A tryptophan lies on the sheet of this target, a DUF3805 domain-containing protein from Nitrospirota, amid nonpolar side chains and a rim of acidic ones. A 68-residue minibinder lays its first helix across that tryptophan and runs a short strand and loop along a neighboring part of the sheet.

The target sequence: MGKKITYERWINLYLPDNWNEREEMGYVVLEKEGWPGMIQLSFIERDNTSISSHEAAVALLEDVLEDRDVPFPREAIKVEERGETSIATVDYTYNEKEEPTHWRIWFLVDKTRALMAAYISDPGHDVPHLEEAVSIVADIEFISLLDNDADGGSLSNMDDDATIESIANTDD

The starting binder: QSSLKPKSREDKIRNALMRVYIRLVLKRYAGSQRGSGLRMKFRPYDSSDEAYAAQAARLAEVLEELER

The predicted pose of the binder on its target:
């Protein structure tokens, strides 16, 4: 049975059976039991809105690719628009310390937020796992910050430690 | 516990994710110090400049360990 995880002011995340989440170093790791591959989710606040979400998504992904052996990195980046969110994606293989790895990286960017979703696993044998990862990421949407005329009045007044604590680890 | 290879492979994958994350954080932090137009704050975000600088310094130390 799948589960829903809410990261307040960011996203709703829907995990299928046998996928679990944990926090590491301020980012979220999603993993499926029995598979070494993982998805990393990193939450990034934008404080400059002078460039478009499209430009920001591409720039962020180019920053990641700068240190990778991706030929023609600009042409490898695919961008789609989903409402006010721009989604930049790349798929590549990279030799991590002489071992091949298969990567897919998304940046989902709206006016004030960015989410990096980075999938890594073994090349060639990860197709079913990659397909599940793509489905998980495809269902991610930013939670509306302007919904319903400021639900709860002032968001600054919420006595809620959600950002750091909500992704805190497993129970005991 | 019969196979140590899955643990070693999983650790390598985890370290690879960590390297990518840290390099991006540090690159965006360096840009913010120069007043570049695109500033990004990575979670755990904190509005304090002191907290962000401390996190960047900690991540730089972790990256050095990962690169060995």
């Amino acid at each position: 049975m799948g589960k829903k995880i809410t990261y307040e002011r960011w996203i709703n995340l829907y995990l299928p059976d046998n996928w679990n989440e944990r926090e590491e170093m301020g980012y979220v790791v999603l993993e499926k039991e029995g598979w070494p591959g993982m998805i990393q989710l990193s939450f990034i606040e934008r404080d400059n809105t002078s460039i478009s979400s499209h430009e920001a998504a591409v720039a962020l992904l180019e920053d990641v690719l700068e240190d990778r052996d991706v030929p023609f990195p600009r042409e490898a980046i695919k961008v789609e628009e989903r409402g006010e969110t721009s989604i930049a994606t790349v798929d590549y293989t990279y030799n991590e310390k002489e071992e091949p790895t298969h990567w897919r990286i998304w940046f989902l960017v709206d006016k004030t937020r960015a989410l990096m979703a980075a999938y890594i696993s073994d090349p060639g044998h990860d197709v079913p796992h990659l397909e599940e990862a793509v489905s998980i990421v495809a269902d991610i949407e930013f939670i509306s910050l302007l919904d319903n005329d400021a639900d709860g009045g002032s968001l600054s007044n919420m006595d809620d430690d959600a950002t750091i604590e909500s992704i805190a680890n497993t129970d005991d | 516990q019969s196979s140590l290879k899955p643990k070693s492979r999983e650790d390598k994958i985890r370290n690879a994710l960590m390297r990518v994350y840290i390099r991006l954080v540090l690159k965006r932090y360096a840009g913010s110090q120069r007043g570049s137009g695109l500033r990004m704050k990575f979670r755990p975000y904190d509005s304090s400049d002191e907290a962000y600088a401390a996190q960047a310094a900690r991540l730089a130390e972790v990256l050095e360990e990962l690169e060995r």

Every structure and binding effect here is computed, and none is measured. Each variant is made from the working design, meaning the best binder so far. Mutated residues always belong to the binder, and the partners they touch belong to the target.

The first variant combines Ile13Leu and Arg43Leu. Ile13, in the first helix, rests against the target's Pro36, Met38 and Ile120, while Arg43, in the loop, lies on Phe43. In the predictions, the pair appears to boost binding, and it enters the working design. Leu13 trades Met38 for Ser121. Leu43 keeps Phe43, adds Tyr7, Glu8 and Glu23, and forms a backbone hydrogen bond with Gly26. A more snugly seated loop may explain the gain, though neither mutation is tested alone.

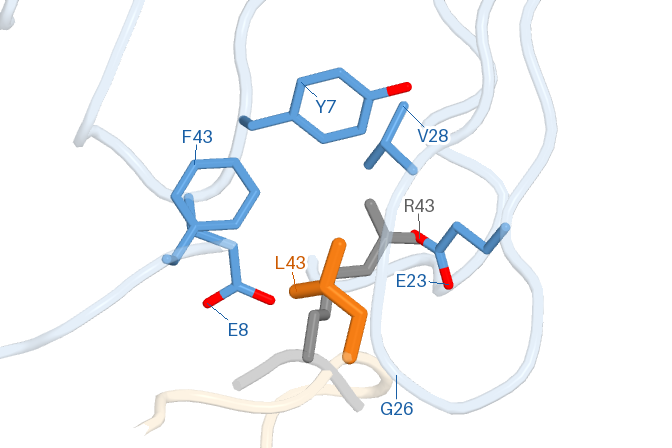
Arg43Leu, with the old side chain in gray overlaid on the new pose, the new one in orange, and the target's Tyr7, Glu8, Glu23, Gly26, Val28 and Phe43 in blue. The close-ups each come from a single predicted structure, whose polar contacts are dashed; only those that persist from model to model count as bonds in the text.

Next come Pro44Glu and Leu66Val. The loop's Pro44 only grazes the target's Glu23, and Leu66, in the second helix, hydrogen-bonds to Lys97 through its backbone. Carrying both, the binder is expected to attach far less firmly, so they are dropped. The binder shifts position, Val66 loses the hydrogen bond, and Glu44 sits by Glu23. Repulsion between those acids is plausible, but valine's poor fit in helices could also contribute.

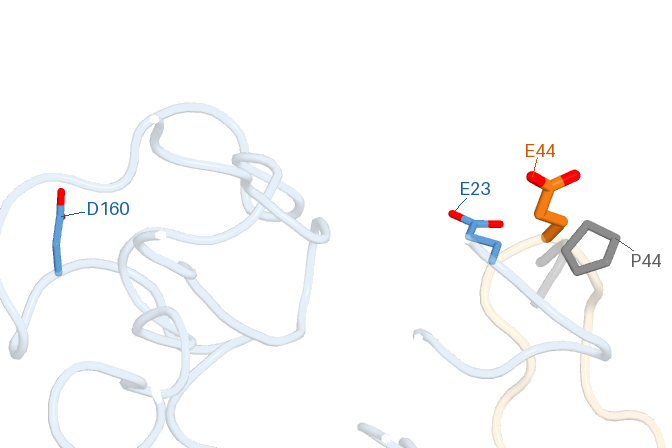
Pro44Glu beside the target's Glu23 and Asp160.

Lys41Ile changes a loop residue that touches the target's Glu8, Trp10, Phe43 and Glu45, forming a salt bridge with the last. With it, the modelled binder appears to bind about as tightly, and Lys41 stays. Isoleucine gives up the salt bridge and Glu8 but retains the other packing and a backbone hydrogen bond to Phe43, suggesting that the charge is dispensable.

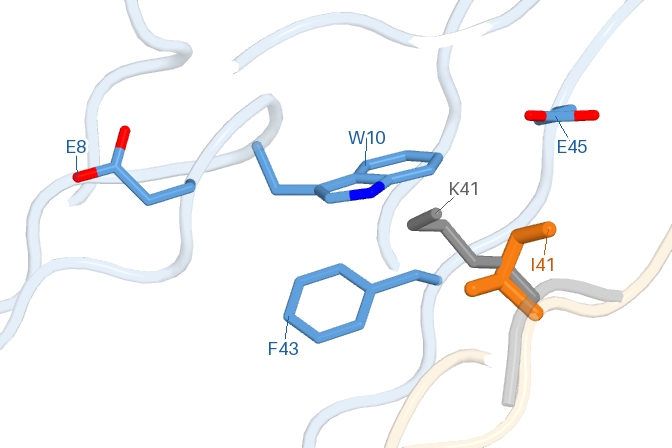
Lys41Ile among the target's Glu8, Trp10, Phe43 and Glu45.

Pro44Gly removes the loop proline that brushes the target's Glu23. This variant is predicted to be the stronger binder and becomes the working design. The backbone of Gly44 hydrogen-bonds to the target's Glu8, and the binder's Tyr45 settles against the target's Gly26. Glycine permits backbone angles that proline forbids, which probably helps the loop follow the surface.

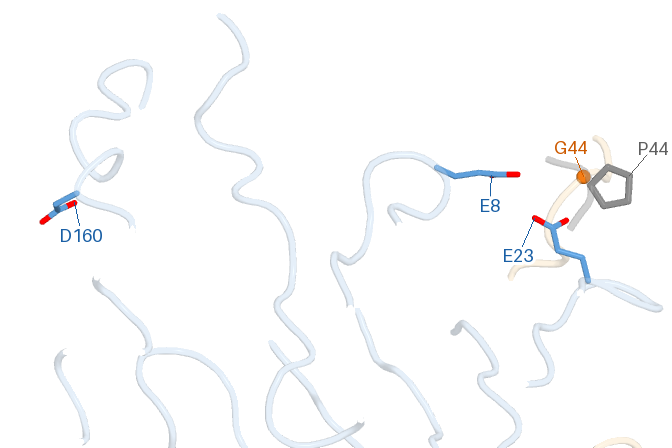
Pro44Gly with the target's Glu8, Glu23 and Asp160.

Lys27Tyr alters the first helix where lysine touches the target's Asp63, hydrogen-bonds to its backbone, and forms salt bridges with Glu66 and Asp67. The tyrosine form is computed to grip less tightly and is set aside. Tyr27 finds no lasting partner, so the likely cost is the loss of polar links to this acidic target helix.

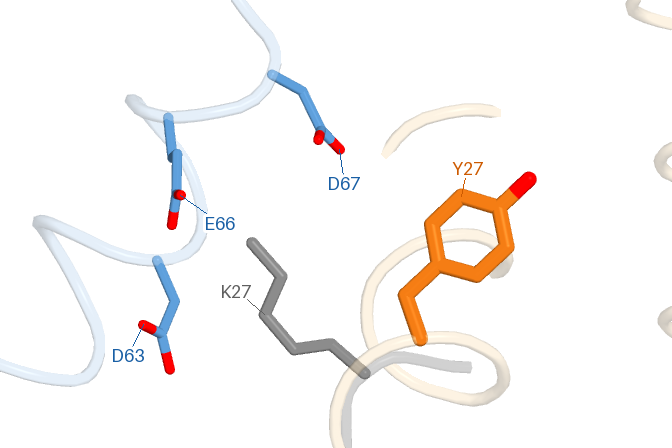
Lys27Tyr opposite the target's Asp63, Glu66 and Asp67.

Arg14Ala and Ala16Ile share the first helix. Arg14 touches the target's Met38 near the like-charged Arg22, and Ala16 meets Glu96 and Trp103, the tryptophan on the sheet. This variant is predicted to bind much like the working design, which stands. Ala14 still reaches Met38 without the charge conflict, and Ile16 adds Ile120. Losses farther along the helix may offset these apparent benefits.

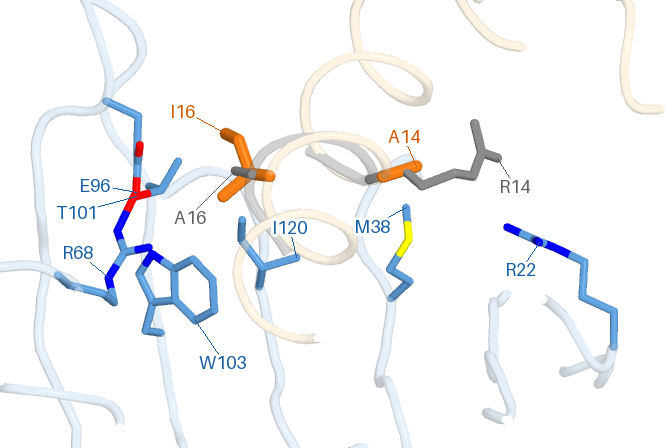
Ala16Ile and Arg14Ala with target residues including Arg22, Met38, Glu96, Trp103 and Ile120.

Another variant pairs Leu13Met with Lys27Tyr. Leu13 lies against the target's Pro36, Ile120 and Ser121, while Lys27 engages Asp63, Glu66 and Asp67. As modelled, the pair appears to compromise binding and is not kept. Met13 adds Asp122, but Tyr27 merely leans on Asp63, without a hydrogen bond or salt bridge. Given its result alone, tyrosine is the likelier cause.

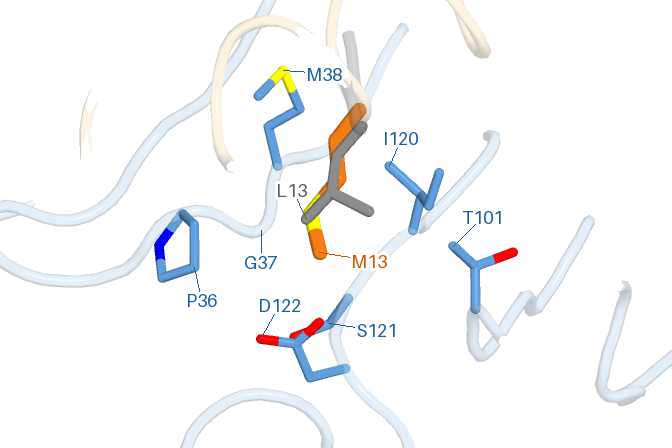
Leu13Met with target residues including Pro36, Ile120, Ser121 and Asp122.

Arg9Met comes with Lys27His. Early in the first helix, Arg9 touches the target's Pro36, forms salt bridges with Glu99 and Asp122, and hydrogen-bonds to the Pro100 backbone; Lys27 holds the acidic helix. With both replaced, the binder is expected to attach with similar firmness, and neither mutation carries forward. Met9 keeps only packing against Pro36 and Asp122. His27 loses the salt bridges but hydrogen-bonds to Asp63, a polar link that may be what tyrosine lacks.

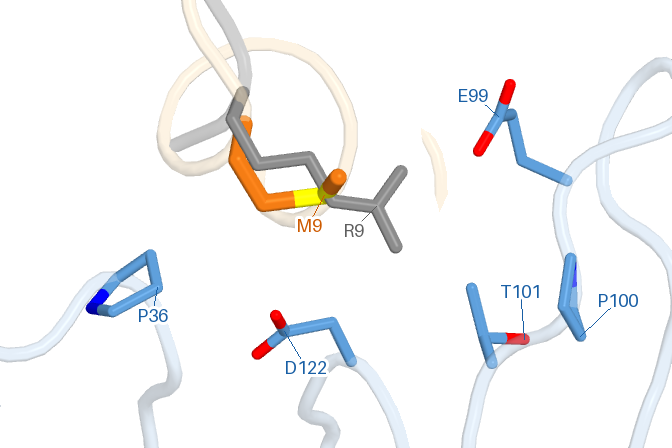
Arg9Met near the target's Pro36, Glu99, Pro100, Thr101 and Asp122.

Arg28Ile and Lys41His replace two positive residues. Arg28, in the first helix, touches the target's Leu60 and pairs with Asp63, while Lys41 lies along Trp10, Phe43 and Glu45 and now pairs with Glu8. With these mutations, the modelled binder appears to bind more tightly, and both join the working design. Ile28 only skims Ile44 and Leu60. His41 preserves the backbone bond to Phe43 and adds hydrogen bonds to Glu45 and Asp160. Those bonds offer a possible explanation, but the credit belongs to the pair.

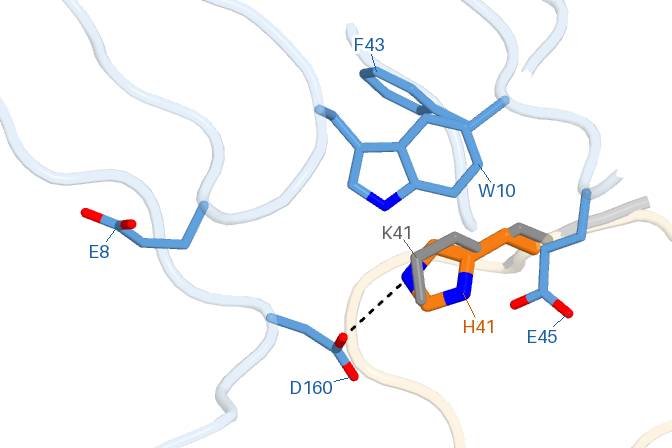
Lys41His among the target's Glu8, Trp10, Phe43, Glu45 and Asp160.

Gly37Glu and Gly44Asp change the loops flanking the binder's strand. Gly37 shares a backbone hydrogen bond with the target's Asp47, and Gly44 by now has no stable partner. This variant is predicted to be the weaker binder by far, so both glycines stay. The binder moves on the target, and neither acid makes a lasting contact. Lost backbone freedom and negative charge near an acidic surface are both plausible causes.

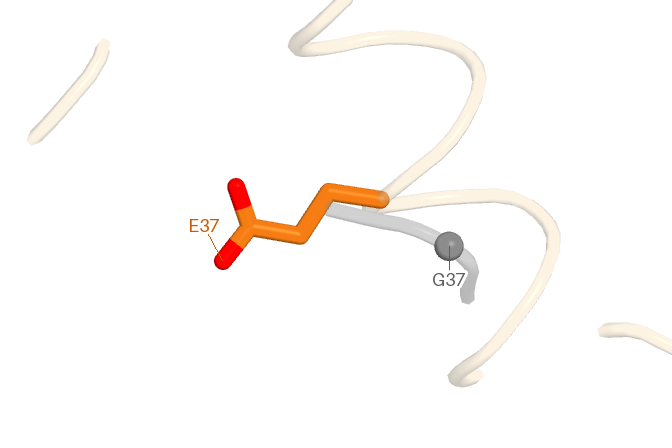
Gly37Glu, with the old binder overlaid on the new pose and no target residue close enough to draw.

Gln1Leu changes the binder's first residue, which has no regular contact with the target. The leucine form is computed to grip about as tightly and is not adopted. Leu1 finds no partner either, as might be expected of a free chain end.

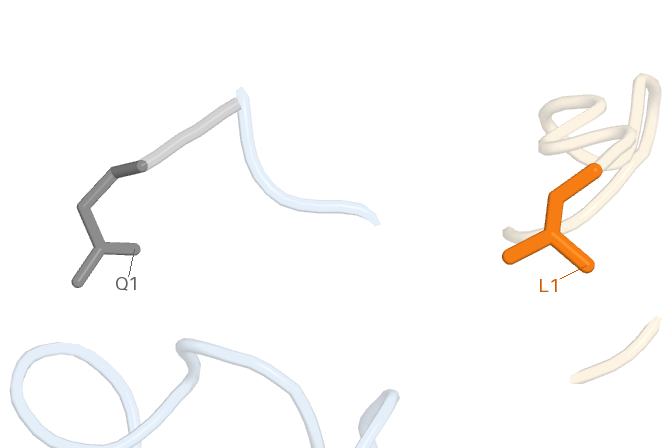
Gln1Leu, with the old binder overlaid on the new pose and no target residue within drawing range.

Tyr21Asn shrinks a first-helix residue that rests on the target's Tyr27, Gln40 and Ser42. Predicted binding is much like that of the working design, which keeps tyrosine. Asn21 touches Tyr27, Gln40 and Met116 and hydrogen-bonds to Gln40 and Ser42, so polar bonds may compensate for the missing ring.

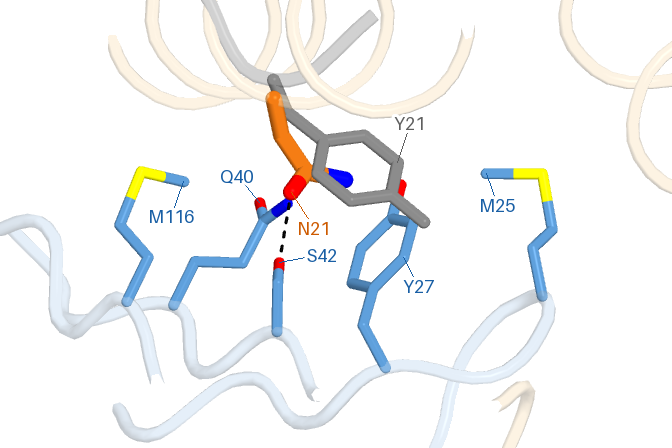
Tyr21Asn with the target's Met25, Tyr27, Gln40, Ser42 and Met116.

Arg39Gln sits in the binder's strand, where arginine pairs backbone to backbone with the target's Glu45. In the predictions it appears neutral, and Arg39 remains. Glutamine makes the same hydrogen bond, which probably explains why the swap matters so little.

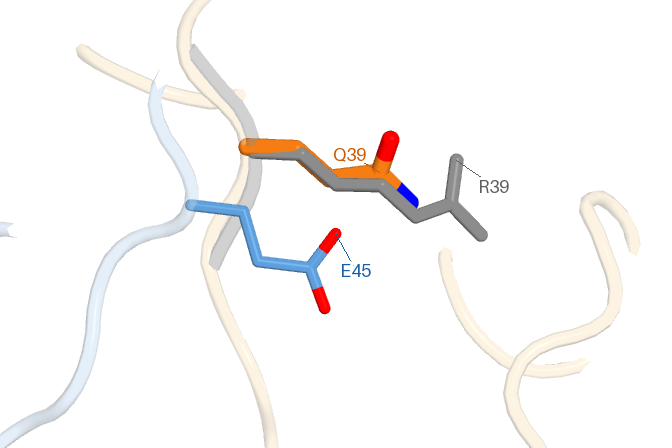
Arg39Gln alongside the target's Glu45.

Gly44Lys gives a long, positive side chain to a loop position that lacks a stable partner. Carrying it, the binder is expected to attach about as firmly, and glycine stays. Lys44 forms a salt bridge with the target's Glu23 and a backbone hydrogen bond to Asp160. There is evidently room for a side chain, though these bonds may only repay the loss of glycine's flexibility.

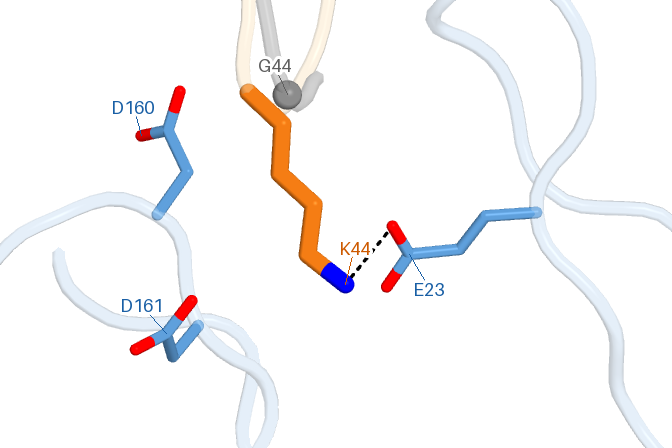
Gly44Lys near the target's Glu23, Asp160 and Asp161.

Glu10Gln and Leu17Thr both fall in the first helix. Glu10 touches the target's Pro36 near the like-charged Glu31, and Leu17 nestles among Met38, Gln40, Trp103 and Ile120. With both, the modelled binder appears to bind about as tightly, leaving the working design unchanged. Gln10 hydrogen-bonds to Glu31, while Thr17 keeps most of the packing and bonds to Gln40 through its backbone. The effects may be small, or may cancel.

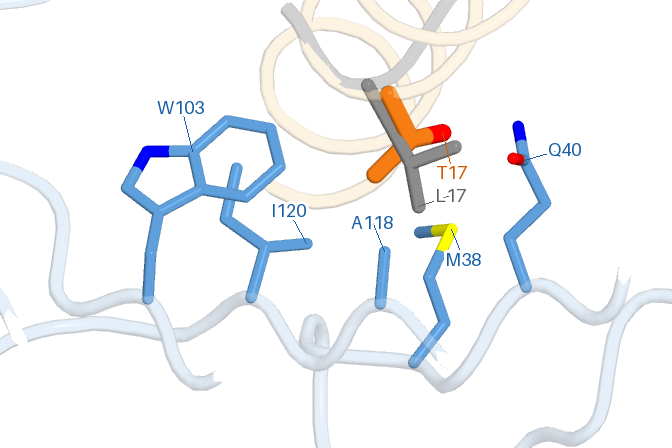
Leu17Thr among the target's Met38, Gln40, Trp103, Ala118 and Ile120.

Leu17Ala cuts that same leucine, with its reach to the target's Met38, Gln40, Trp103 and Ile120, down to a methyl group. The variant is predicted to be neither stronger nor weaker, and leucine is retained. Ala17 has only a backbone hydrogen bond to Gln40. The contacts do not explain why losing so much packing costs so little.

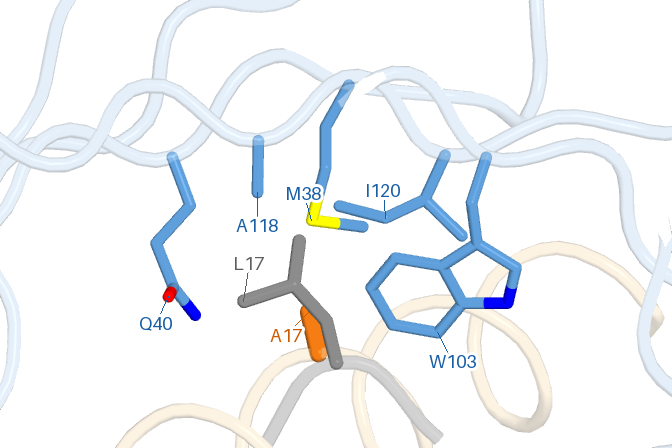
Leu17Ala facing the target's Met38, Gln40, Trp103, Ala118 and Ile120.

Gln1Pro and Glu10Ala change the free chain end and the acid that touches the target's Pro36 near Glu31. This form is computed to grip about as tightly and is not carried forward. Pro1 stays unengaged, and Ala10 keeps Pro36 while removing the like charge, which suggests that the repulsion is mild.

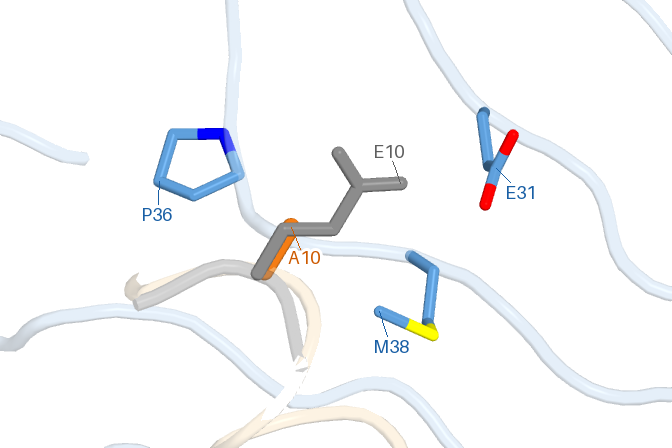
Glu10Ala beside the target's Glu31, Pro36 and Met38.

Tyr45Asn replaces a loop residue lying on the target's Met25 and Gly26. The variant is predicted to bind much like the working design, so Tyr45 stays. Asn45 holds neither contact, but the binder's Leu43 picks up the target's Tyr27, perhaps making up the difference.

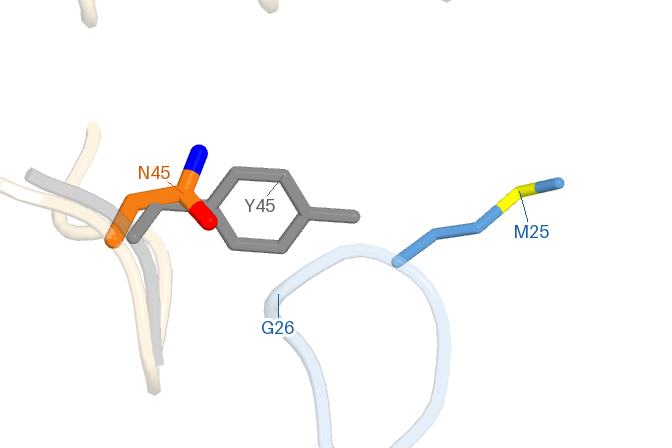
Tyr45Asn by the target's Met25 and Gly26.

Leu17Tyr is paired with Gln55Val. Leu17 sits on the target's Met38, Gln40, Trp103 and Ile120, and Gln55, in the second helix, hydrogen-bonds to the Met25 backbone. As modelled, the pair appears neutral and is not kept. Tyr17 leaves Met38 and Trp103, reaches Tyr27, Met116 and Ala118, and hydrogen-bonds to Ser42, while Val55 loses touch with the target. The sheet seems roomy enough to accept a ring here.

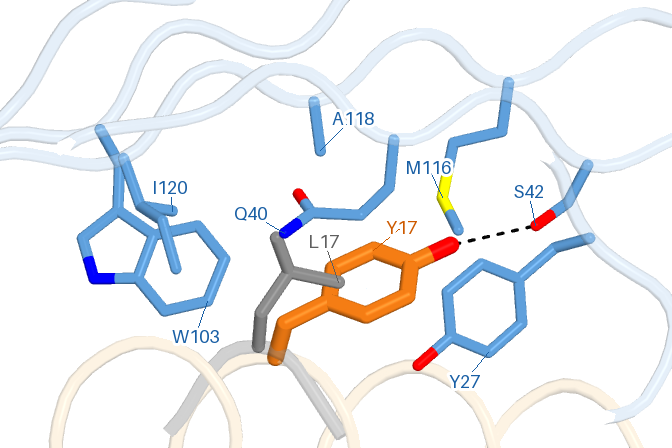
Leu17Tyr with the target's Tyr27, Gln40, Ser42, Trp103, Met116, Ala118 and Ile120.

The best design overall carries Ile13Leu, Arg28Ile, Lys41His, Arg43Leu and Pro44Gly. It is predicted to bind far better than the starting binder, and its interface is modelled with confidence.

Its sequence: QSSLKPKSREDKLRNALMRVYIRLVLKIYAGSQRGSGLRMHFLGYDSSDEAYAAQAARLAEVLEELER

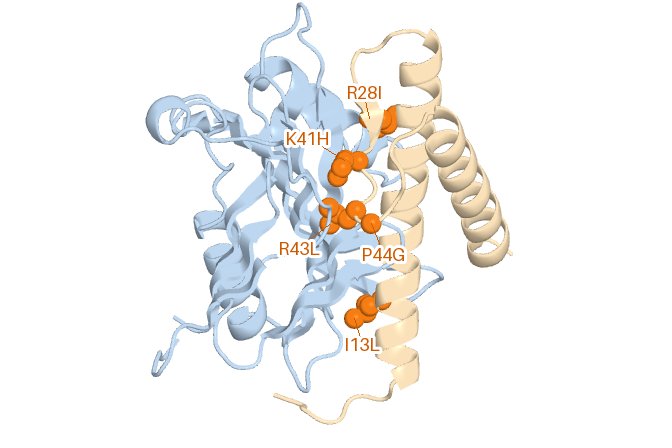
The whole final complex, with the target in pale blue, the binder in pale orange, and side chains that differ from the start as orange spheres.

For this target, the predictions favor a helix laid across the sheet, with binder positions 13, 16, 17, 20 and 24 covering the nonpolar surface around the target's Trp103 and Ile120. Mostly nonpolar side chains serve there, and the fit is forgiving: position 17 accepts several sizes, and nearby position 21 takes tyrosine or asparagine. Position 27 is choosier. Lysine, or apparently histidine, supplies a polar link to the acidic patch at the target's Asp63, whereas tyrosine lowers predicted binding.

Every predicted gain includes a mutation in the binder's loop at positions 41 to 44, just past the strand that pairs with the target's backbone. The favored combination is a hydrogen-bonding histidine at 41, a leucine at 43 against the target's Tyr7 and Phe43, and a flexible glycine at 44, with the caveat that His41 is tested only with Ile28, and Leu43 only with Leu13. Removing a like-charge pair or adding a salt bridge does not reliably improve computed binding. The predictions also favor keeping the binder's Gly37 and Leu66 and avoiding an acid at 44, since both large losses combine such an acid with a mutation at one of those positions.